Tuning an antibody against a YdaS family protein

The target is a YdaS family helix-turn-helix protein from Comamonadaceae. The site spans several helices and their adjoining loops, combining lysines and arginines with an exposed tyrosine and accessible backbone.

Target sequence: MNLKNYLFTKDKQGRIDFAASCGTTLGHLTNVANGYRAASVELAVLIEQQSGGEVTRQELFPDRYARMWPELGLGVPVSNHIS

Starting antibody Fv: VH: QVQLPESGPRLVKPSETLSLTCSVSGESVSNEYGFWTWIRQHPGKGLEWIGNIDGEGDTDYSPSLKTRLTISIDTSKNQFYLRLNSATAADTAVYYCARYREDDDDDSGSSTMKAVWGQGTTVTVSS VL: DIVMTQSPLSLPVTPGEPASISCRSSQSLDFGSAGSKLDWYLQKPGQSPQLLIYLASNRYSGVPDRFSGSGSGTYFTLKISRVEAEDVGVYYCMQLRQGLSTFGQGTKVEIK

All structures and changes in binding described here are computed predictions, with nothing measured. Antibody residues carry H: for the heavy chain or L: for the light, and target residues have no prefix. Numbering is sequential along each chain. Each trial makes swaps in the best design so far, called the incumbent.

1. H:F35V replaces a CDR-H1 ring that rests against the target's Tyr36. With this swap in place, predicted binding falls, and the starting design remains the incumbent. The valine touches Arg37 instead, the pose shifts, and hydrogen bonds to Thr25 and Asn31 disappear elsewhere. Valine is probably too small to support Tyr36 as the ring does.

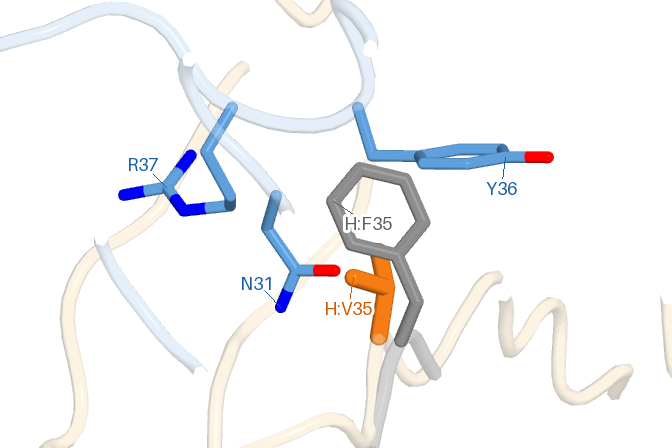
H:F35V near Asn31, Tyr36 and Arg37, with the old binder overlaid on the new pose, the old side chain gray, the new one orange and target residues blue. These views use one predicted model apiece and draw its polar contacts as dashes; the text goes by what most predictions agree on, which may be fewer bonds.

2. H:R101Y, H:D106Q and L:K37Y remove three charges. H:Arg101 hydrogen-bonds to Asn31, H:Asp106 forms salt bridges with Lys12 and Arg15, and L:Lys37 bonds to Tyr36 and the Asn34 backbone. For this variant, we'd expect binding to be far weaker than the incumbent's, so it is dropped. No reliable pose emerges, leaving the new contacts unknown. Giving up several polar anchors at once is a plausible cause.

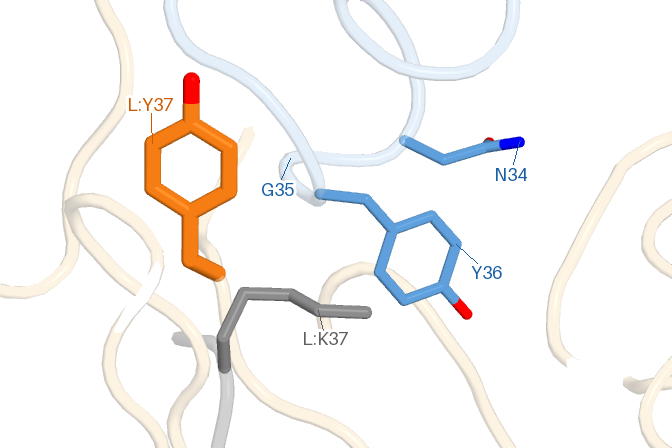
L:K37Y beside Asn34, Gly35 and Tyr36.

3. H:M113I alters a CDR-H3 residue that only grazes Tyr36. Per the model, the swap probably leaves affinity about the same, and the incumbent stays. Isoleucine is just as peripheral, while nearby gains and losses seem to balance. This position appears to tolerate another hydrophobic shape.

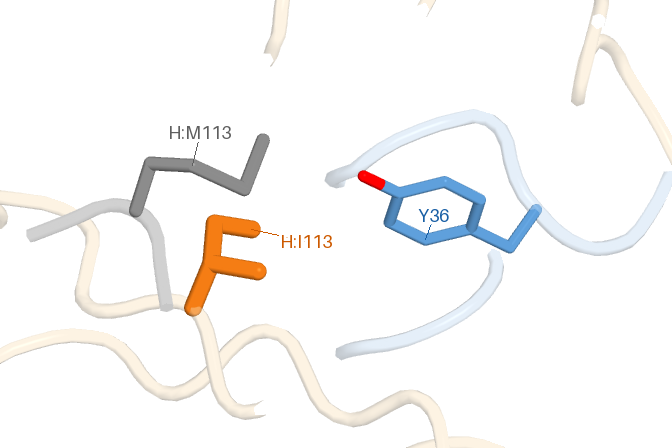
H:M113I beside Tyr36.

4. L:A34Y, L:K37V and L:Q98I come together. L:Ala34 brushes Asn2, L:Lys37 bonds to Asn34 and Tyr36, and L:Gln98 pairs its backbone with Gly35 while touching Arg37 and Ala38. The predicted outcome for engagement of the target is a large loss, and none is kept. The antibody cannot be placed with confidence, so contacts offer no explanation, though valine cannot supply the lysine's side-chain hydrogen bonds.

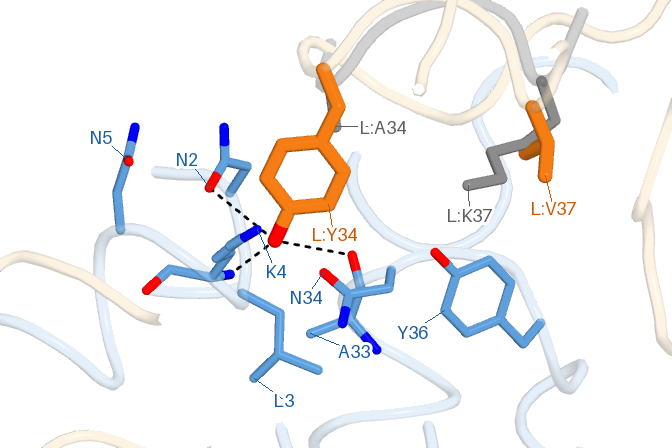
L:A34Y and L:K37V with Asn2, Lys4, Asn34 and Tyr36.

5. H:E102I replaces a CDR-H3 glutamate that leans on Tyr36 and hydrogen-bonds to it. Carrying this swap, the modelled complex appears more stable, and the variant becomes the incumbent. Isoleucine lies against both Asn34 and Tyr36, while H:Glu32 trades Lys12 for Thr25 and Gly27. A nonpolar group probably suits this spot because it covers the target without the cost of stripping water from a charge.

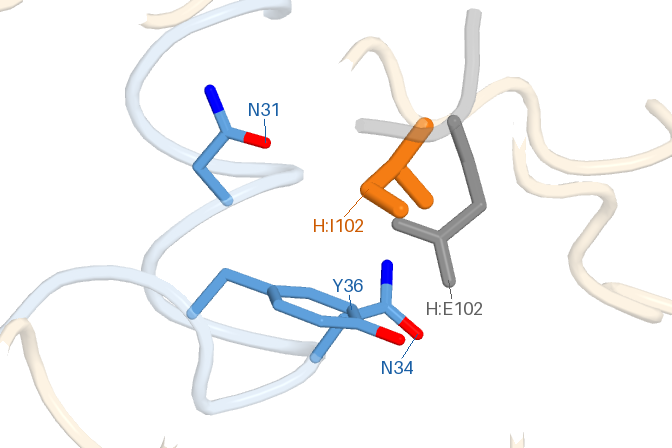
H:E102I near Asn31, Asn34 and Tyr36, with the old binder overlaid on the new pose.

6. H:K114L and L:G32A change residues with no lasting target contact, while L:R97K changes the salt-bridge partner of Asp63. With these in place, predicted binding falls sharply, and the incumbent stands. L:Ala32 touches Asn2, L:Lys97 keeps the bridge, and H:Leu114 stays off the target. These contacts do not explain the loss, though rearranged CDR-H1 bonds suggest an indirect effect.

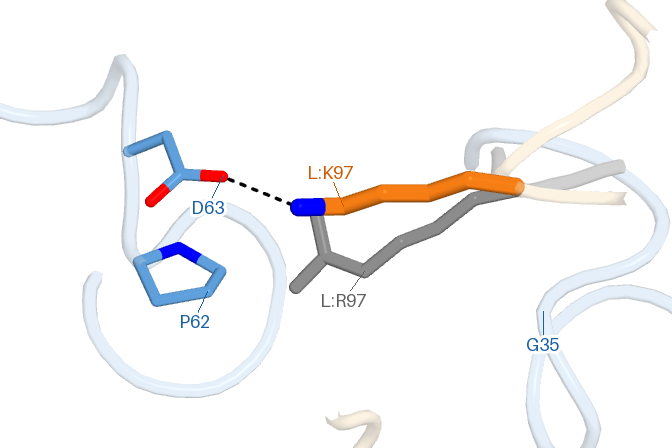
L:R97K with Gly35, Pro62 and Asp63.

7. H:S111T, L:G32A and L:S33G adjust small residues. H:Ser111 hydrogen-bonds to Lys4 and Asn34, L:Gly32 has no regular partner, and L:Ser33 bonds to Asn2 and Asn5. For this variant, we'd expect stronger binding than the incumbent's, and all three swaps are carried forward. H:Thr111 keeps its bonds, L:Ala32 meets Asn2, and L:Gly33 only skims Asn2 and Lys4. The added methyl groups may improve the fit, but no single swap can be credited.

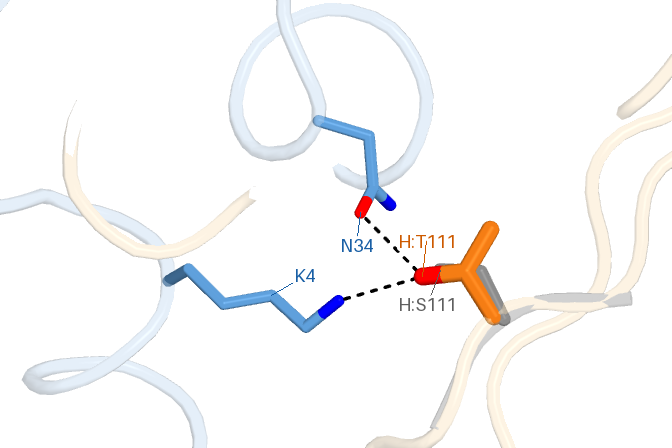
H:S111T with Lys4 and Asn34.

8. The swaps are H:I102K, L:F31I and L:A32S. H:Ile102 sits against Asn31, Asn34 and Tyr36, L:Phe31 covers Asn34, Gly35 and Pro62, and L:Ala32 touches Asn2. Per the model, the set probably lowers affinity greatly, so it is discarded. L:Ser32 gains a hydrogen bond to Asn2, but H:Lys102 disengages and L:Ile31 reaches only Gly35. Lost packing around Asn34 likely outweighs the new bond.

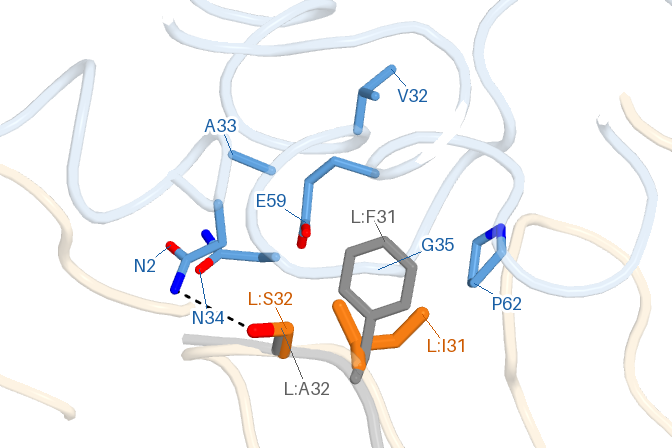
L:F31I and L:A32S near Asn2, Asn34, Gly35 and Pro62.

9. H:E32D, H:M113V and L:R97K each preserve chemical class. H:Glu32 lies along Thr25, Gly27 and His28, H:Met113 grazes Tyr36, and L:Arg97 pairs with Asp63. The predicted outcome for engagement is an improvement, making this the incumbent. H:Asp32 hydrogen-bonds to Thr25 and, through its backbone, to Asn31, while the other two positions keep their contacts. Nearby, H:Gly34 gains a bond to Asn31 and H:Tyr100 gains one to Tyr36. The shorter acid may seat CDR-H1 better, though its share is not isolated.

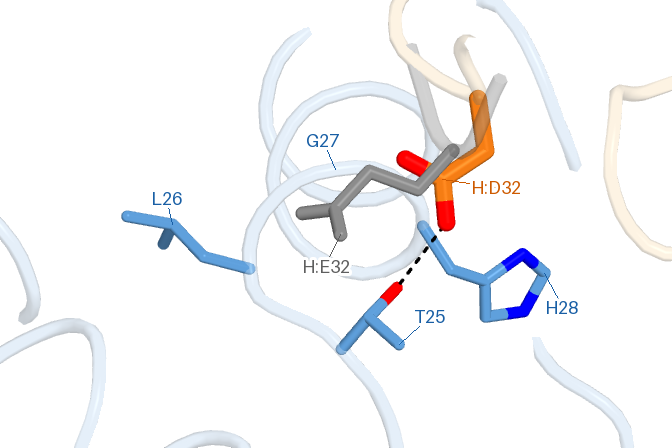
H:E32D along Thr25, Leu26, Gly27 and His28.

10. H:D106Q, L:F31W and L:G99W remove a charge and add bulk. H:Asp106 pairs with Arg15, L:Phe31 covers Ala33 through Gly35 plus Pro62, and L:Gly99 shares a backbone hydrogen bond with Tyr36. Carrying these swaps, the modelled complex appears less stable than the incumbent, which stays. L:Trp31 bonds to the Ala33 backbone and L:Trp99 reaches Ala38 and Arg64. That apparently fails to repay the lost Arg15 bridge, Pro62 contact and Tyr36 backbone bond.

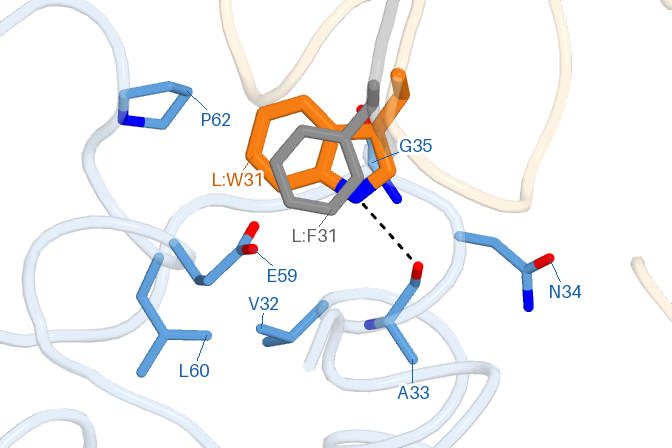
L:F31W near Ala33, Asn34, Gly35 and Pro62.

11. H:D32E and L:G33S restore starting residues, alongside H:D60N. H:Asp32 bonds to Thr25 and Asn31, L:Gly33 skims Asn2 and Lys4, and H:Asp60 forms a salt bridge with Arg37. With these in place, computed binding falls, and the incumbent holds. L:Ser33 bonds to Asn2, but H:Asn60 scarcely reaches Arg37, and H:Glu32 exchanges the aspartate's bonds for one to the Gly27 backbone. Either heavy-chain swap could account for the decline.

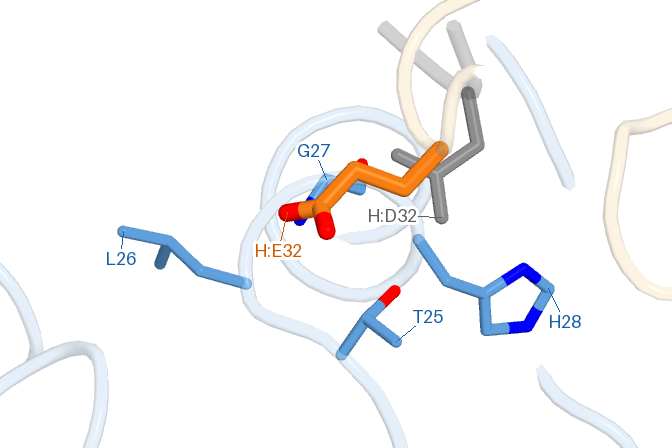
H:D32E beside Thr25, Gly27 and His28.

12. This trial combines H:Y100F, L:F31V and L:A32R. H:Tyr100 touches and hydrogen-bonds to Tyr36, L:Phe31 spans the patch from Ala33 to Gly35 and Pro62, and L:Ala32 meets Asn2. For this variant, we'd expect weaker binding than the incumbent's, so it is set aside. L:Arg32 finds a salt bridge with Glu59, but H:Phe100 loses contact, L:Val31 retains only Gly35, and the Asp63 bridge breaks. The missing hydroxyl and light-chain ring probably matter more than the added charge.

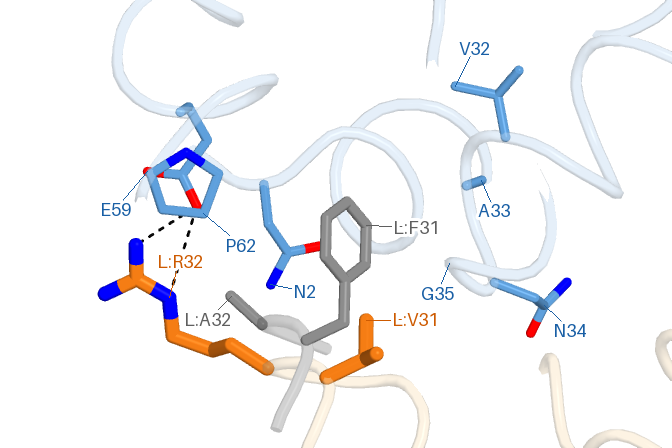
L:F31V and L:A32R with Asn2, Gly35, Glu59 and Pro62.

13. H:Y100N, H:T111V and L:G33R are tried together. H:Tyr100 bonds to Tyr36 and H:Thr111 to Lys4 and Asn34, while L:Gly33 hardly meets the target. Per the model, affinity probably drops steeply, and the incumbent is retained. L:Arg33 rests on Asn5, but both new heavy-chain residues disengage, and H:Asp32 loses its contacts too. Valine resembles threonine in shape, which suggests that the hydroxyl holds that position to the target.

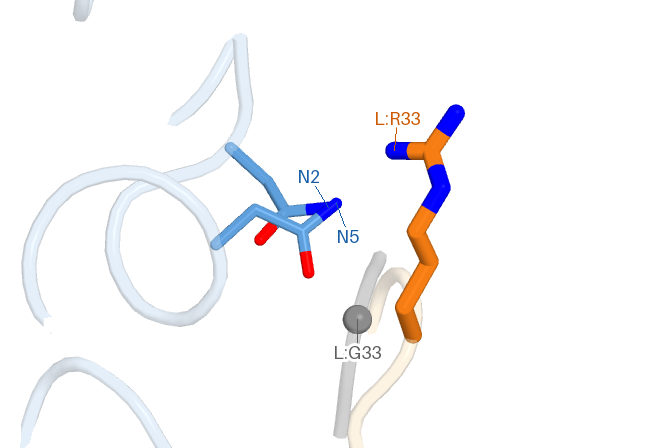
L:G33R near Asn2 and Asn5.

14. H:D32E joins L:A32G and L:K37N. H:Asp32 bonds to Thr25 and Asn31, L:Ala32 touches Asn2, and L:Lys37 bonds to the Asn34 backbone while lying across Gly35 and Tyr36. The predicted outcome for engagement is a loss, and nothing is adopted. H:Glu32 bonds to Gly27 and His28, L:Gly32 to Asn2, and L:Asn37 to Asn34 and Gly35, without reaching Tyr36. As in trial 11, H:Gly34 and H:Tyr100 lose their hydrogen bonds, hinting that the longer acid unsettles its neighbors.

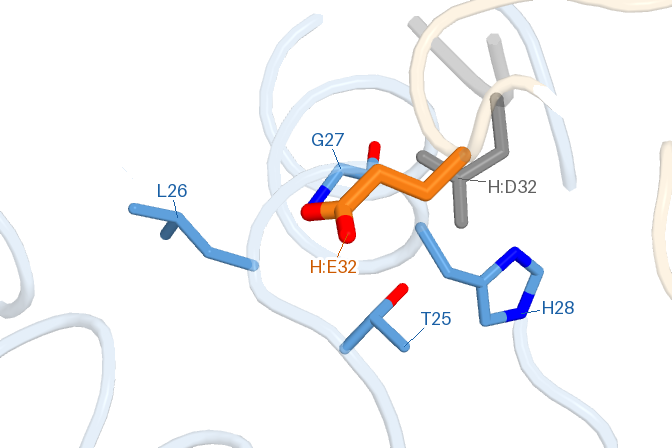
H:D32E with Thr25, Leu26, Gly27 and His28.

15. H:F35W, H:E56Y and L:G33E enlarge three residues. H:Phe35 rests on Tyr36, whereas H:Glu56 only brushes Thr25 and L:Gly33 skims Asn2 and Lys4. Carrying these swaps, the modelled complex appears about as stable as the incumbent, which remains. H:Trp35 touches Tyr36 and Arg37, H:Tyr56 bonds to the Thr25 backbone, and L:Glu33 bonds to Asn5. Losing the bond from H:Tyr100 to Tyr36 may offset these additions.

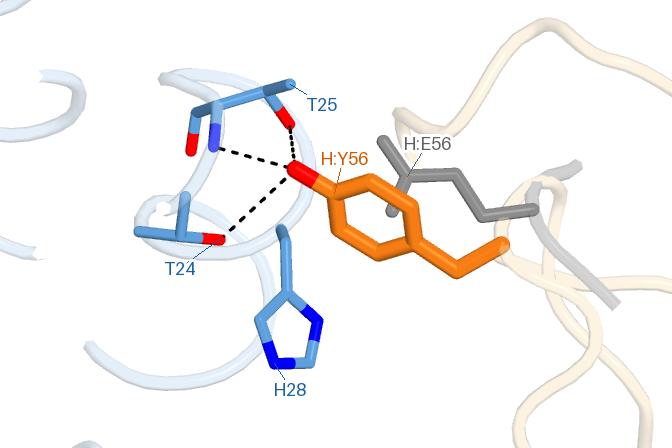
H:E56Y beside Thr24, Thr25 and His28.

16. The swaps are H:T111N, L:A32G and L:K37R. H:Thr111 links Lys4 and Asn34, L:Ala32 touches Asn2, and L:Lys37 runs along Asn34 to Tyr36. With these in place, predicted binding falls, leaving the incumbent unchanged. H:Asn111 keeps Asn34 and meets Phe8 but releases Lys4, as does H:Asp104. L:Gly32 makes only glancing contact, and L:Arg37 touches just Gly35. A loosened polar network around Lys4 and Asn34 is the likely cost.

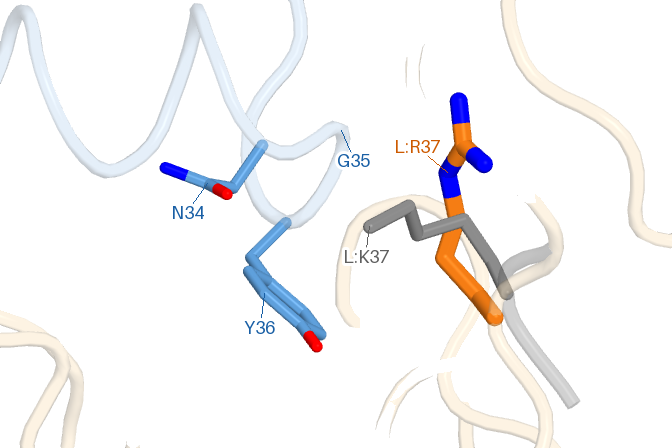
L:K37R beside Asn34, Gly35 and Tyr36.

17. H:I102S, H:D107W and L:L96M are combined. H:Ile102 nestles among Thr30, Asn31, Asn34 and Tyr36, H:Asp107 grazes Phe8, and L:Leu96 touches Tyr36. For this variant, we'd expect weaker binding than the incumbent's, so it is not kept. H:Trp107 spreads over Lys4, Leu7, Phe8, Arg15 and Thr30, and L:Met96 still meets Tyr36, but H:Ser102 retains only Tyr36. The broad new contact apparently cannot replace the isoleucine's central packing and the bonds H:Asp32 also loses.

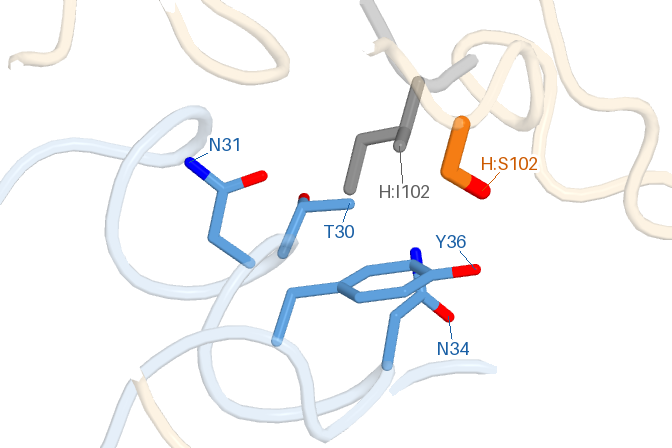
H:I102S among Thr30, Asn31, Asn34 and Tyr36.

The best design is the incumbent from trial 9, carrying H:E32D, H:E102I, H:S111T, H:M113V, L:G32A, L:S33G and L:R97K. It is predicted to bind far better than the start, with a confidently modelled interface.

Final sequence: VH: QVQLPESGPRLVKPSETLSLTCSVSGESVSNDYGFWTWIRQHPGKGLEWIGNIDGEGDTDYSPSLKTRLTISIDTSKNQFYLRLNSATAADTAVYYCARYRIDDDDDSGSTTVKAVWGQGTTVTVSS VL: DIVMTQSPLSLPVTPGEPASISCRSSQSLDFAGAGSKLDWYLQKPGQSPQLLIYLASNRYSGVPDRFSGSGSGTYFTLKISRVEAEDVGVYYCMQLKQGLSTFGQGTKVEIK

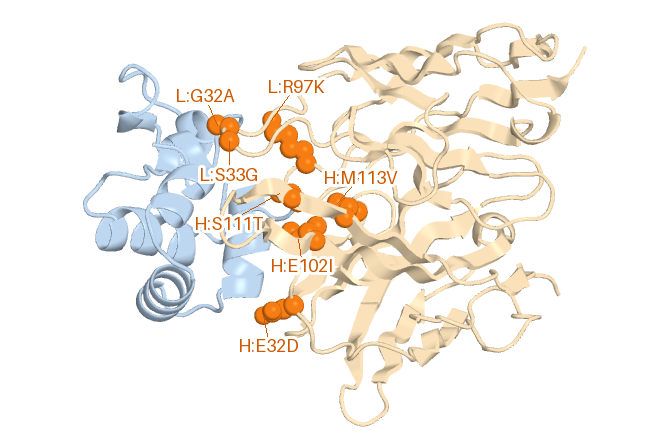
The whole final complex, with the target pale blue, the binder pale orange and side chains that differ from the start as orange spheres.

The predictions favor a binder that closely surrounds the target's stretch from Asn31 to Tyr36. The clearest preferences, each from a lone swap, are nonpolar H:Ile102 over glutamate and aromatic H:Phe35 over valine. Grouped swaps give less direct support to the ring of L:Phe31, the hydroxyl of H:Tyr100 and the slender hydrogen-bond donor L:Lys37. The backbones of L:Gln98 and L:Gly99 pair with Gly35 and Tyr36.

Around that center, the predictions favor complementary charges and well-placed polar groups: H:Asp54 and H:Asp60 for Arg37, H:Asp104 for Lys4, H:Asp106 for Arg15, and a base such as L:Lys97 for Asp63. Short H:Asp32 suits Thr25, the hydroxyl of H:Thr111 serves Lys4 and Asn34, and small L:Ala32 fits against Asn2.

They disfavor charging or shrinking H:Ile102, replacing L:Lys37, neutralizing the paired acids, and trading central packing for extra contacts at the rim. Residues away from the target also deserve care: H:Lys114 is probably best kept, since the two swaps that accompany H:K114L in a large predicted loss both appear in the best design.